# Fitting a helical minibinder to lumazine synthase

The site on 6,7-dimethyl-8-ribityllumazine synthase from Methylocella silvestris posed a mixed chemical problem: helices bearing both greasy and charged side chains lay beside a stretch of strand. A binder had to cover nonpolar surface without leaving buried polar groups short of partners.

Target sequence: MAIPRRSLTELDQNAAGAHFLIVEARYYDSIGAMLLAGAKAALERARASHELVSVPGALEIPIAIEIATDQAKRAGAPFAGAVALGCVIRGETYHFEIVAAESARALMQLAVAHKLPLGNGILTVDTEAQAEERADPDRGDKGGDAARAAVALHCLARRAGALS

Starting 85-residue minibinder: SNNEKITVKEAIEIIEEYMEYYKENGYYGVYTALEVYKEYLEKNYPLDEKIKLKDFEALLAFAILFGKEADDNDDDDKKKKKKKH

Structure prediction before any mutation:
């Protein structure tokens, strides 16, 4: 019934011709650039194309995804999935716990309501150094991980026929 | 095949079993994602309505995968110790 967690990293990464949405929050510009580089590289390896939308902060990501995916559906060219990229650092982000929890819950609500393959690359960390380690494509590569998850979910949905 | 269906009540019961499992094992991101999916079903469907089993299975997989990413992105050394057990 349930998909084992480790099988997700082994799922199909071939999404040739698929077009993904990336929504990034660039509040921390250096961290954001690293997350984006990783995500782009992962989508390129999947043979997918992307469209990029930038927003000021993590709380804006869910509404930006909803707006862009609705516009794409109305235009007859729905996205294959979306990738959320952002960073929330404790003590530097006012109301850290609220921002982290509200953005994560809103992303899940949106993914369910639209049956949207969605990769979550919003980092929630205690320090800038932790954020750098996770964002760096040569280290944690969490932006790449989020893109790979979006691709894997897209491929799963395509095979199941549930989200095509 | 594509026509197999499940009642919303049955779907919620399955989600609740997964919620309990992931809560007991410290995967609060997965617990939260499953809770959101459960709430979506409760809000949008009467309990005796039947939905496509494949749709339910796909969204259940989404919830688990999405929640797992949230747990992995939440890089707090205190939470990592909790998951070791």
């Amino acid at each position: 019934m349930a998909i084992p967690r480790r099988s997700l990293t082994e799922l199909d990464q071939n999404a040739a011709g698929a077009h993904f949405l990336i929504v990034e929050a660039r509040y921390y510009d250096s961290i954001g650039a690293m997350l984006l580089a990783g995500a782009k590289a992962a989508l390129e390896r999947a043979r997918a194309s992307h469209e990029l939308v930038s927003v000021p902060g993590a709380l804006e990501i869910p509404i930006a995804i909803e707006i862009a995916t609705d516009q794409a559906k109305r235009a007859g060219a729905p996205f294959a999935g979306a990738v959320a990229l952002g960073c929330v650092i404790r003590g530097e982000t006012y109301h850290f716990e609220i921002v982290a929890a509200e953005s994560a819950r809103a992303l899940m609500q949106l993914a369910v309501a639209h049956k949207l393959p969605l990769g979550n690359g919003i980092l929630t960390v205690d320090t800038e150094a932790q954020a750098e380690e996770r964002a760096d494509p040569d280290r944690g590569d969490k932006g790449g991980d989020a893109a790979r998850a979006a691709v894997a979910l897209h491929c799963l949905a395509r095979r199941a026929g549930a989200l095509s | 095949s594509n026509n197999e269906k499940i009642t919303v009540k049955e779907a919620i019961e399955i989600i609740e079993e997964y919620m309990e499992y992931y809560k007991e094992n410290g995967y609060y991101g997965v617990y939260t994602a499953l809770e959101v999916y459960k709430e979506y079903l409760e809000k949008n469907y009467p309990l005796d309505e039947k939905i496509k089993l494949k749709d339910f299975e796909a969204l259940l997989a989404f919830a688990i995968l999405f929640g797992k990413e949230a747990d992995d992105n939440d890089d707090d050394d205190k939470k990592k110790k909790k998951k070791k057990h």

All structures and binding outcomes here were computed, and none was measured. Replacements always refer to the binder, and each design was built on the running best.

## 1. F66L+D74S

The F66L+D74S variant was predicted to bind far more strongly than the starting design, and became the running best. In the binder's third helix, L66 kept the phenylalanine's contacts with target M108, L118 and N120 but released L107. Loop residue S74 still hydrogen-bonded to target T124, through its own backbone. The binder shifted toward target L163, giving up salt bridges to K115 and R134. The smaller leucine may have let the helix seat better, though neither replacement was tested alone.

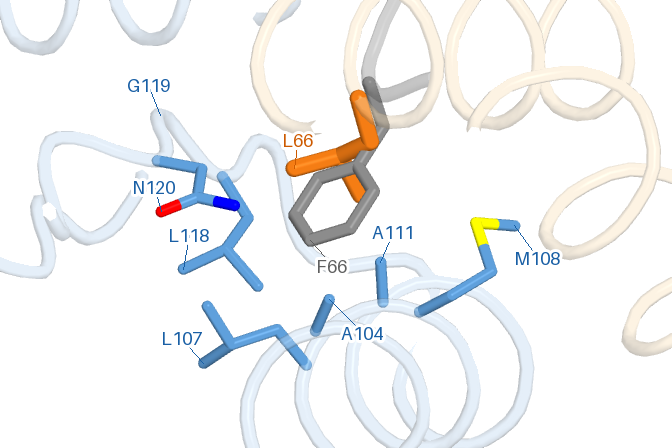
F66L beside target L107, M108, L118 and N120, with the old side chain gray, the new one orange and target residues blue. Throughout, dashed lines are the polar contacts of just the one model drawn; the text follows the consensus of the predictions, so the two can differ.

## 2. K54R+L65F+L66I

Judged against the running best, K54R+L65F+L66I conferred greatly diminished predicted binding. Along the third helix, R54 rested on target A160 and L163, and F65 added target T9 to the leucine's contacts. I66, however, traded target L118 and N120 for L107. Losing hold of the strand may have outweighed the additions.

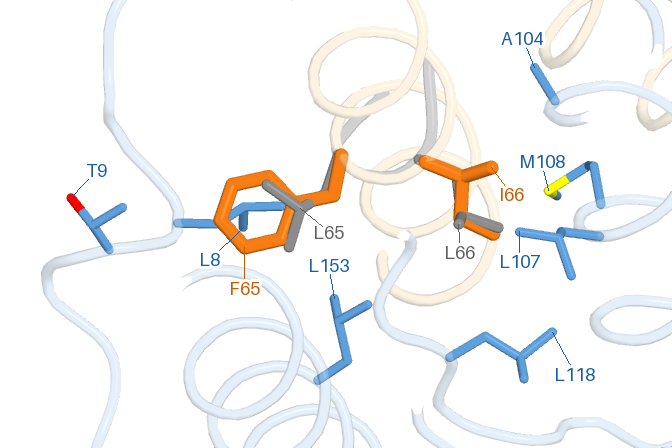
L66I and L65F among target L8, T9, L107, M108, L118 and L153.

## 3. E39P+K68G

The E39P+K68G mutant was classed as strongly affinity-reducing by prediction. Binder E39 had formed a salt bridge with target R105, while K68 had only grazed target R5. The new complex could not be modelled reliably. Proline and glycine both tend to destabilize helices, so the binder's fold may have suffered.

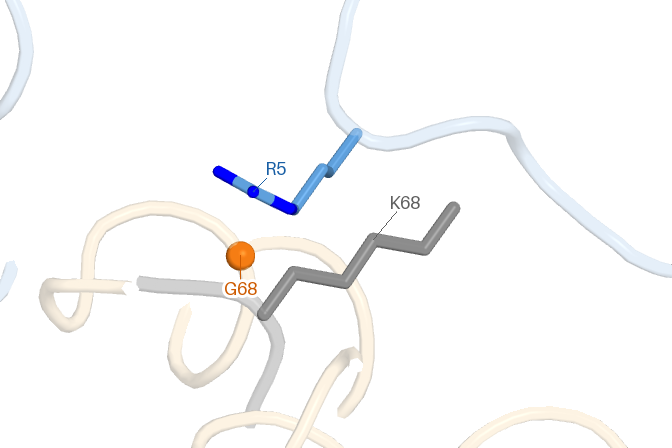
K68G near target R5.

## 4. F62Q+D75P+D77G

Set against the running best, F62Q+D75P+D77G was a stronger predicted binder, and took its place. In the third helix, F62 had lain against target L116, P117, L153 and L163. Q62 kept L153, reached M108, A111 and L118, and hydrogen-bonded to the L118 backbone. Glutamine plausibly suited this spot by offering a polar tip on a nonpolar stem.

In the following loop, both aspartates had merely brushed target R134; P75 now sat on target V125 and Q130, while G77 made no lasting contact. The binder moved again, restoring the salt bridge between its D55 and target K115.

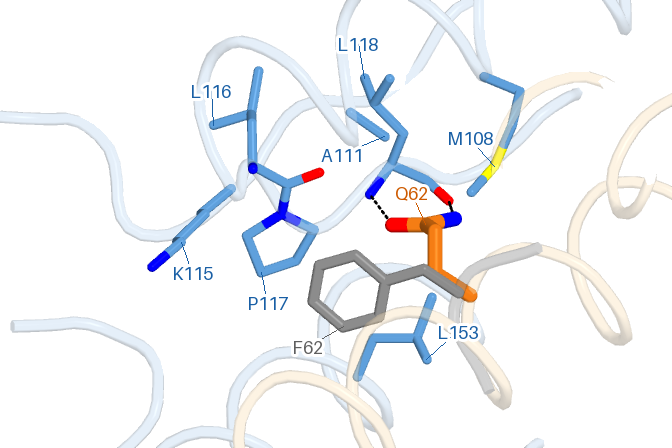
F62Q among target M108, A111, L116, P117, L118 and L153.

## 5. A61L+N73V

A61L+N73V conferred weaker modelled binding than the running best. L61 made firmer contact with target L153. At the end of the same helix, N73 had hydrogen-bonded to the backbone of target N120, I122 and T124, whereas V73 only leaned on T124. The binder shifted, and its E69 lost a bond to target N120. Valine's inability to pair with the strand through its side chain was a likely cost.

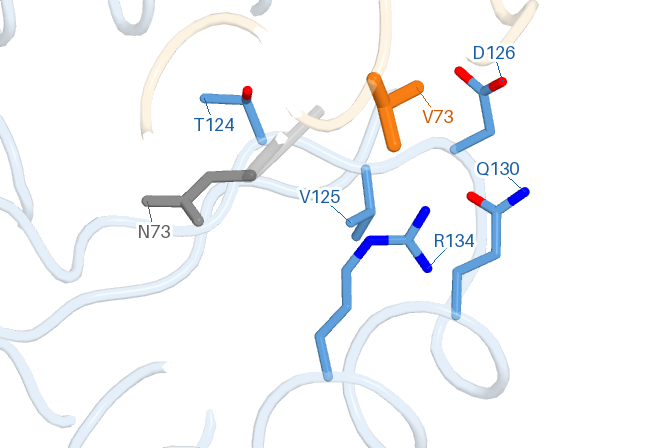
N73V near target T124, V125 and Q130, with the old binder laid onto the new pose.

## 6. Y21M+E39R+N73Y

The Y21M+E39R+N73Y mutant was computed to be strongly affinity-reducing. Binder position 21 stayed clear of the target. R39 removed the salt bridge to target R105 and put a positive charge in its place. Y73 lay along target T124 to D126 and hydrogen-bonded to Q130, abandoning N120 and I122 as the pose changed. Either loss could have mattered.

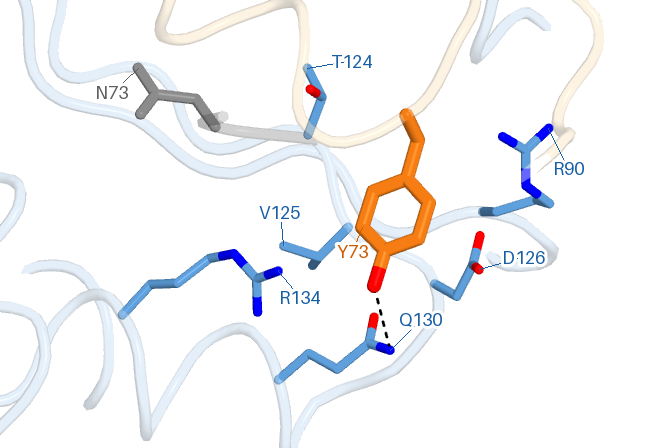
N73Y near target T124, V125, D126 and Q130, with the old binder laid onto the new pose.

## 7. K54A+E69S+A70G

The K54A+E69S+A70G variant was expected to bind more weakly than the running best. A54 still touched target A160. S69 stayed against target N120 but lost the glutamate's backbone hydrogen bond and its contact with G119, probably for lack of reach. G70 remained marginal to the interface and may have loosened the third helix.

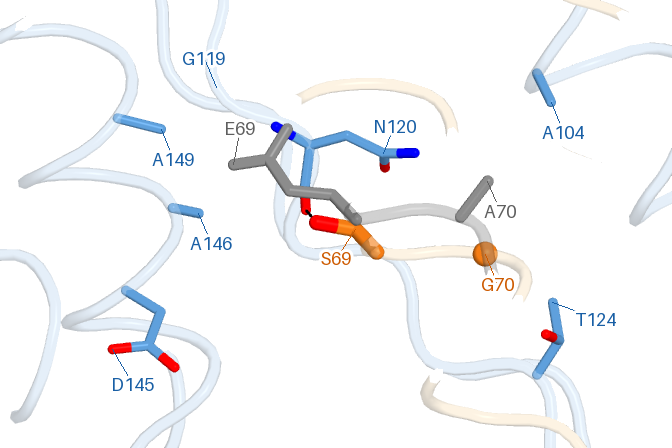
E69S and A70G near target A104, G119, N120 and D145.

## 8. A33L+L66Y+E69H+K84Y

Relative to the running best, A33L+L66Y+E69H+K84Y sharply diminished predicted binding. No dependable binding arrangement emerged. Binder A33 and L66 had both rested on target M108, E69 had bonded to target N120, and K84 had been free in the tail. Crowding around M108 was a possible cause, but could not be confirmed.

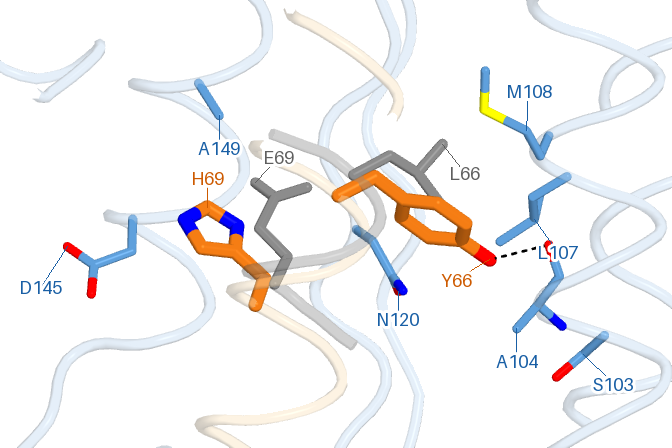
L66Y and E69H near target A104, L107, M108 and N120.

## 9. K54I+Q62W

The K54I+Q62W mutant was predicted to be heavily affinity-reducing. I54 kept the contact with target A160. W62 spread over target K115, L116 and P117, forfeiting M108 and the hydrogen bond to L118. Like the original phenylalanine, it lay toward that loop, suggesting that aromatic rings fitted poorly where glutamine reached the strand.

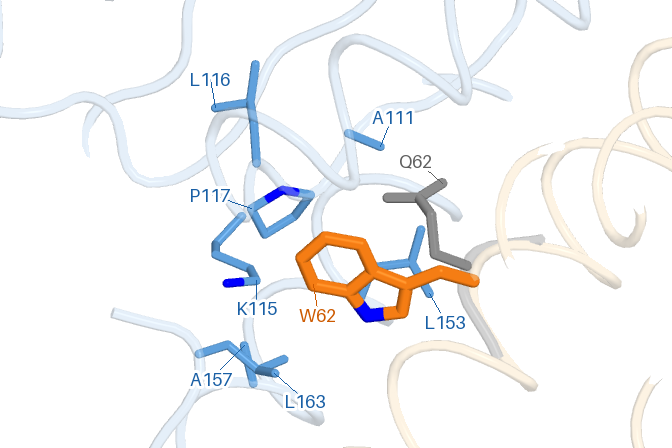
Q62W among target A111, K115, L116, P117 and L153.

## 10. L65M+A70L

Against the running best, L65M+A70L was a much weaker binder in the model. M65 covered target L8, A149 and L153, just as leucine had. L70 took over target A104 from binder L66, and binder S74 lost its hydrogen bond to target T124. The added bulk may have propped up the end of the helix.

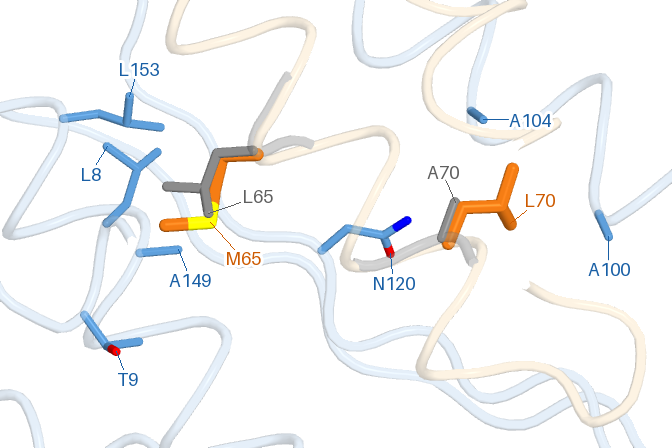
L65M and A70L near target L8, A104, A149 and L153.

## 11. D55N+E69Q

D55N+E69Q conferred essentially no change in predicted binding, and the running best stood. N55 gave up the salt bridge to target K115. Q69 kept the hydrogen bond to the backbone of target N120 and added one to D145, since an amide can donate where a carboxylate cannot. The two effects may have cancelled, or both been small.

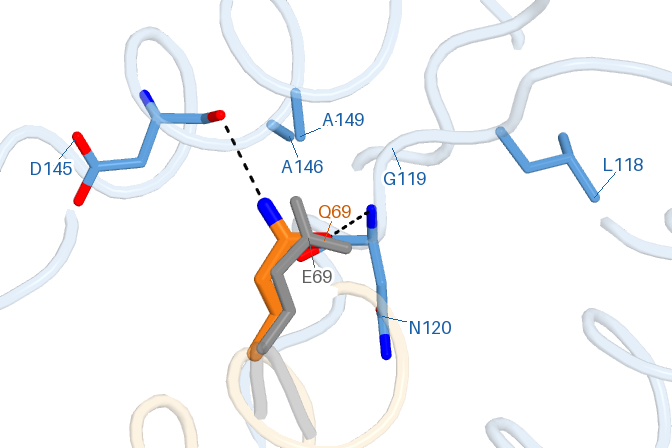
E69Q near target G119, N120 and D145.

## 12. Y21F+A33L+N73H+K78G

The Y21F+A33L+N73H+K78G mutant was modelled as strongly affinity-reducing. F21 skimmed target M1, and position 78 stayed out of contact. In the second helix, L33 added target A104, while binder T32 and E35 came away from target R105. H73 retained bonds to target I122 and T124 but lost N120. Both the second helix and the strand pairing appeared disturbed.

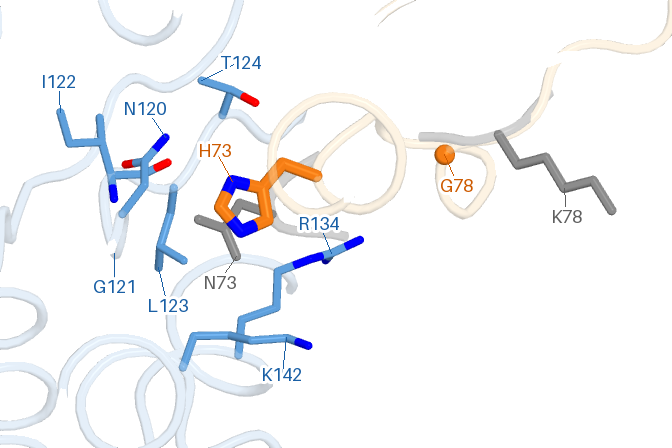
N73H and K78G, with target N120, I122, L123 and T124.

## 13. A33E+N73S

The A33E+N73S variant was a far weaker predicted binder than the running best. E33 set a charge against nonpolar target M108. S73 lost the asparagine's hydrogen bonds and hardly reached the strand, and binder S74 let go of target T124. Either replacement could have been costly.

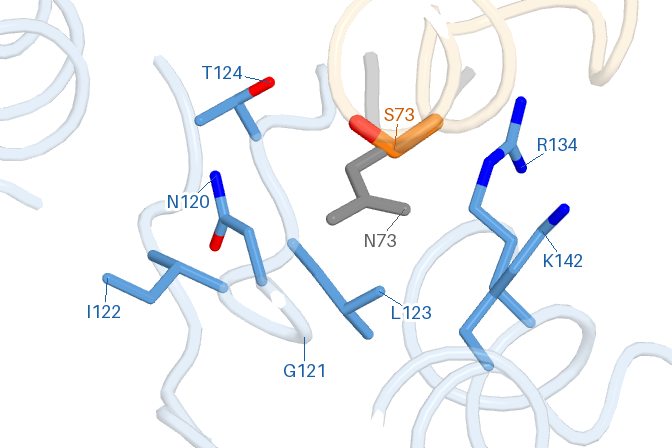
N73S near target N120, I122, L123 and T124.

## 14. A33V+E35N

Compared with the running best, A33V+E35N greatly diminished computed binding. V33 kept target M108 and reached A104, which binder L66 lost, as in design 12. N35 could not maintain the salt bridge to target R105. The result again suggested little spare room at binder position 33, although the lost charge pair offered another explanation.

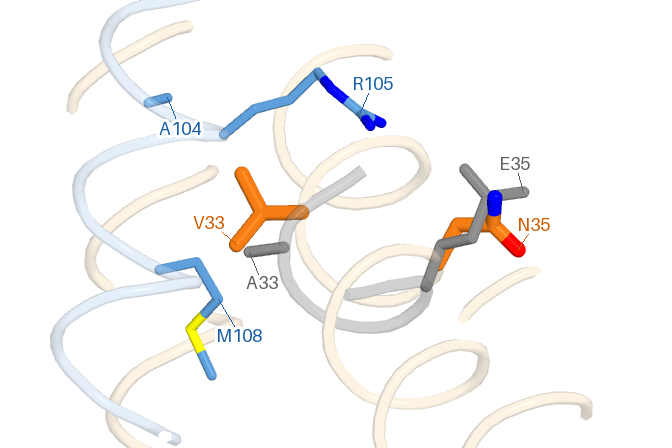
A33V and E35N beside target A104, R105 and M108.

## 15. Y18E+T32V+L59M+E69Q

The Y18E+T32V+L59M+E69Q mutant was predicted to be affinity-enhancing, and became the running best. In the first helix, Y18 had lacked a steady partner, whereas E18 formed a salt bridge with target R5. V32 lay on target R105 as threonine had. Flexible M59 extended the leucine's contact with target V112 to M108, A111 and K115, though binder D55 lost its salt bridge to K115. Q69 bonded to target N120 and D145, as in design 11. The new charge pair and broader packing were plausible contributors, but neither was isolated.

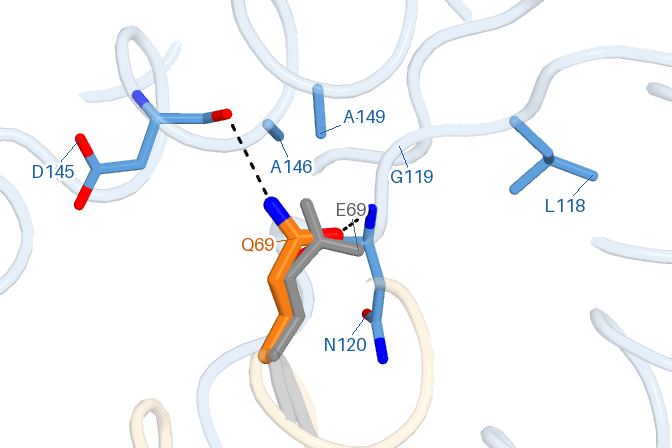
E69Q beside target L118, N120 and D145.

## 16. V36T+Y40F+A63K+N73D

Set against the running best, V36T+Y40F+A63K+N73D was expected to bind far more weakly. The model found no trustworthy placement. The replacements added polarity where binder V36 and A63 had met target M108, removed the Y40 hydroxyl that had bonded to target K115, and took away N73's side-chain donor. Any of these could have contributed.

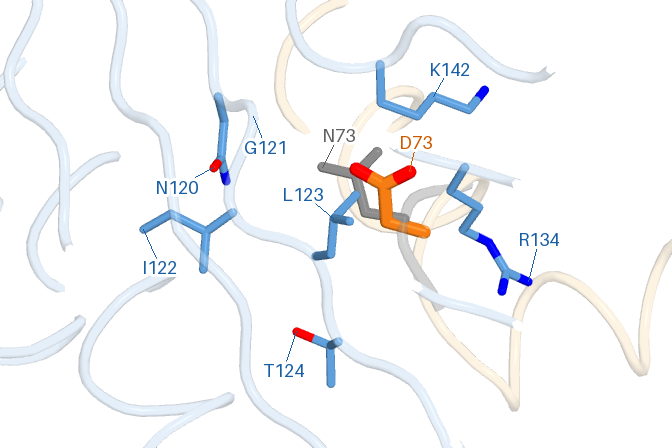
N73D near target N120, I122 and T124.

## 17. Y37K+A63S

Judged against the running best, Y37K+A63S conferred much poorer predicted binding. K37 still touched target V112, but with a charged chain in place of a ring. S63 left target M108, and binder M59 lost target M108 and A111. This nonpolar patch apparently took poorly to polar neighbors.

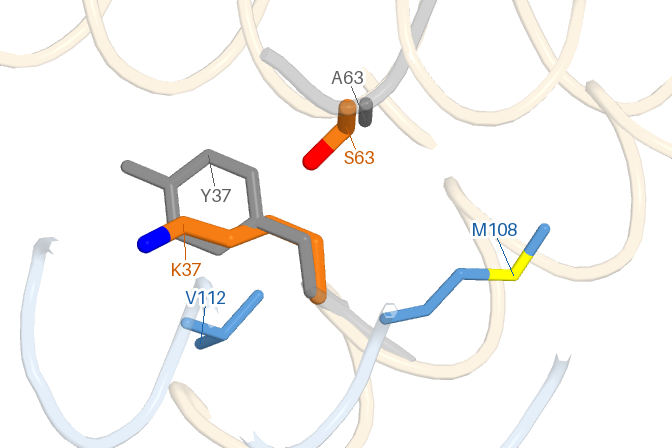
Y37K and A63S near target M108 and V112.

## The resulting binder

Design 15 was the overall best, carrying the replacements from designs 1, 4 and 15. It had a confidently modelled interface and was predicted to bind far better than the start.

Final sequence: SNNEKITVKEAIEIIEEEMEYYKENGYYGVYVALEVYKEYLEKNYPLDEKIKLKDFEAMLAQAILLGKQADDNSPDGKKKKKKKH

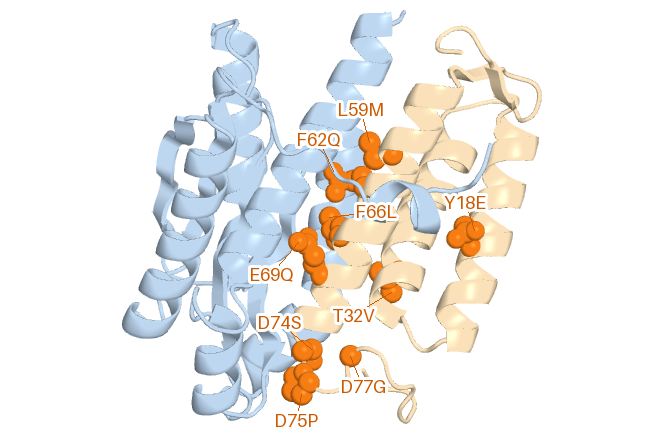
The final complex, with the target pale blue, the binder pale orange and side chains that differ from the start as orange spheres.

## What this target wants

The predictions favored nonpolar cover for the target helix around M108 and V112, supplied by binder V36, Y37, M59 and L66, with small alanines at 33 and 63. Binder L65 covered target L8 and L153.

Along the target strand, they favored amides that bonded to backbone: binder Q62 to L118, Q69 to N120, and N73 to N120 and I122. Every design that replaced N73 fared worse. At the rim, binder E35 and E18 paired with target R105 and R5, whereas the salt bridge to K115 appeared dispensable.

The predictions disfavored aromatics at binder positions 62 and 66, larger residues at 33 and 70, polar residues against target M108 and V112, and proline or glycine within the helices. Because replacements always came in groups, these preferences remained inferences.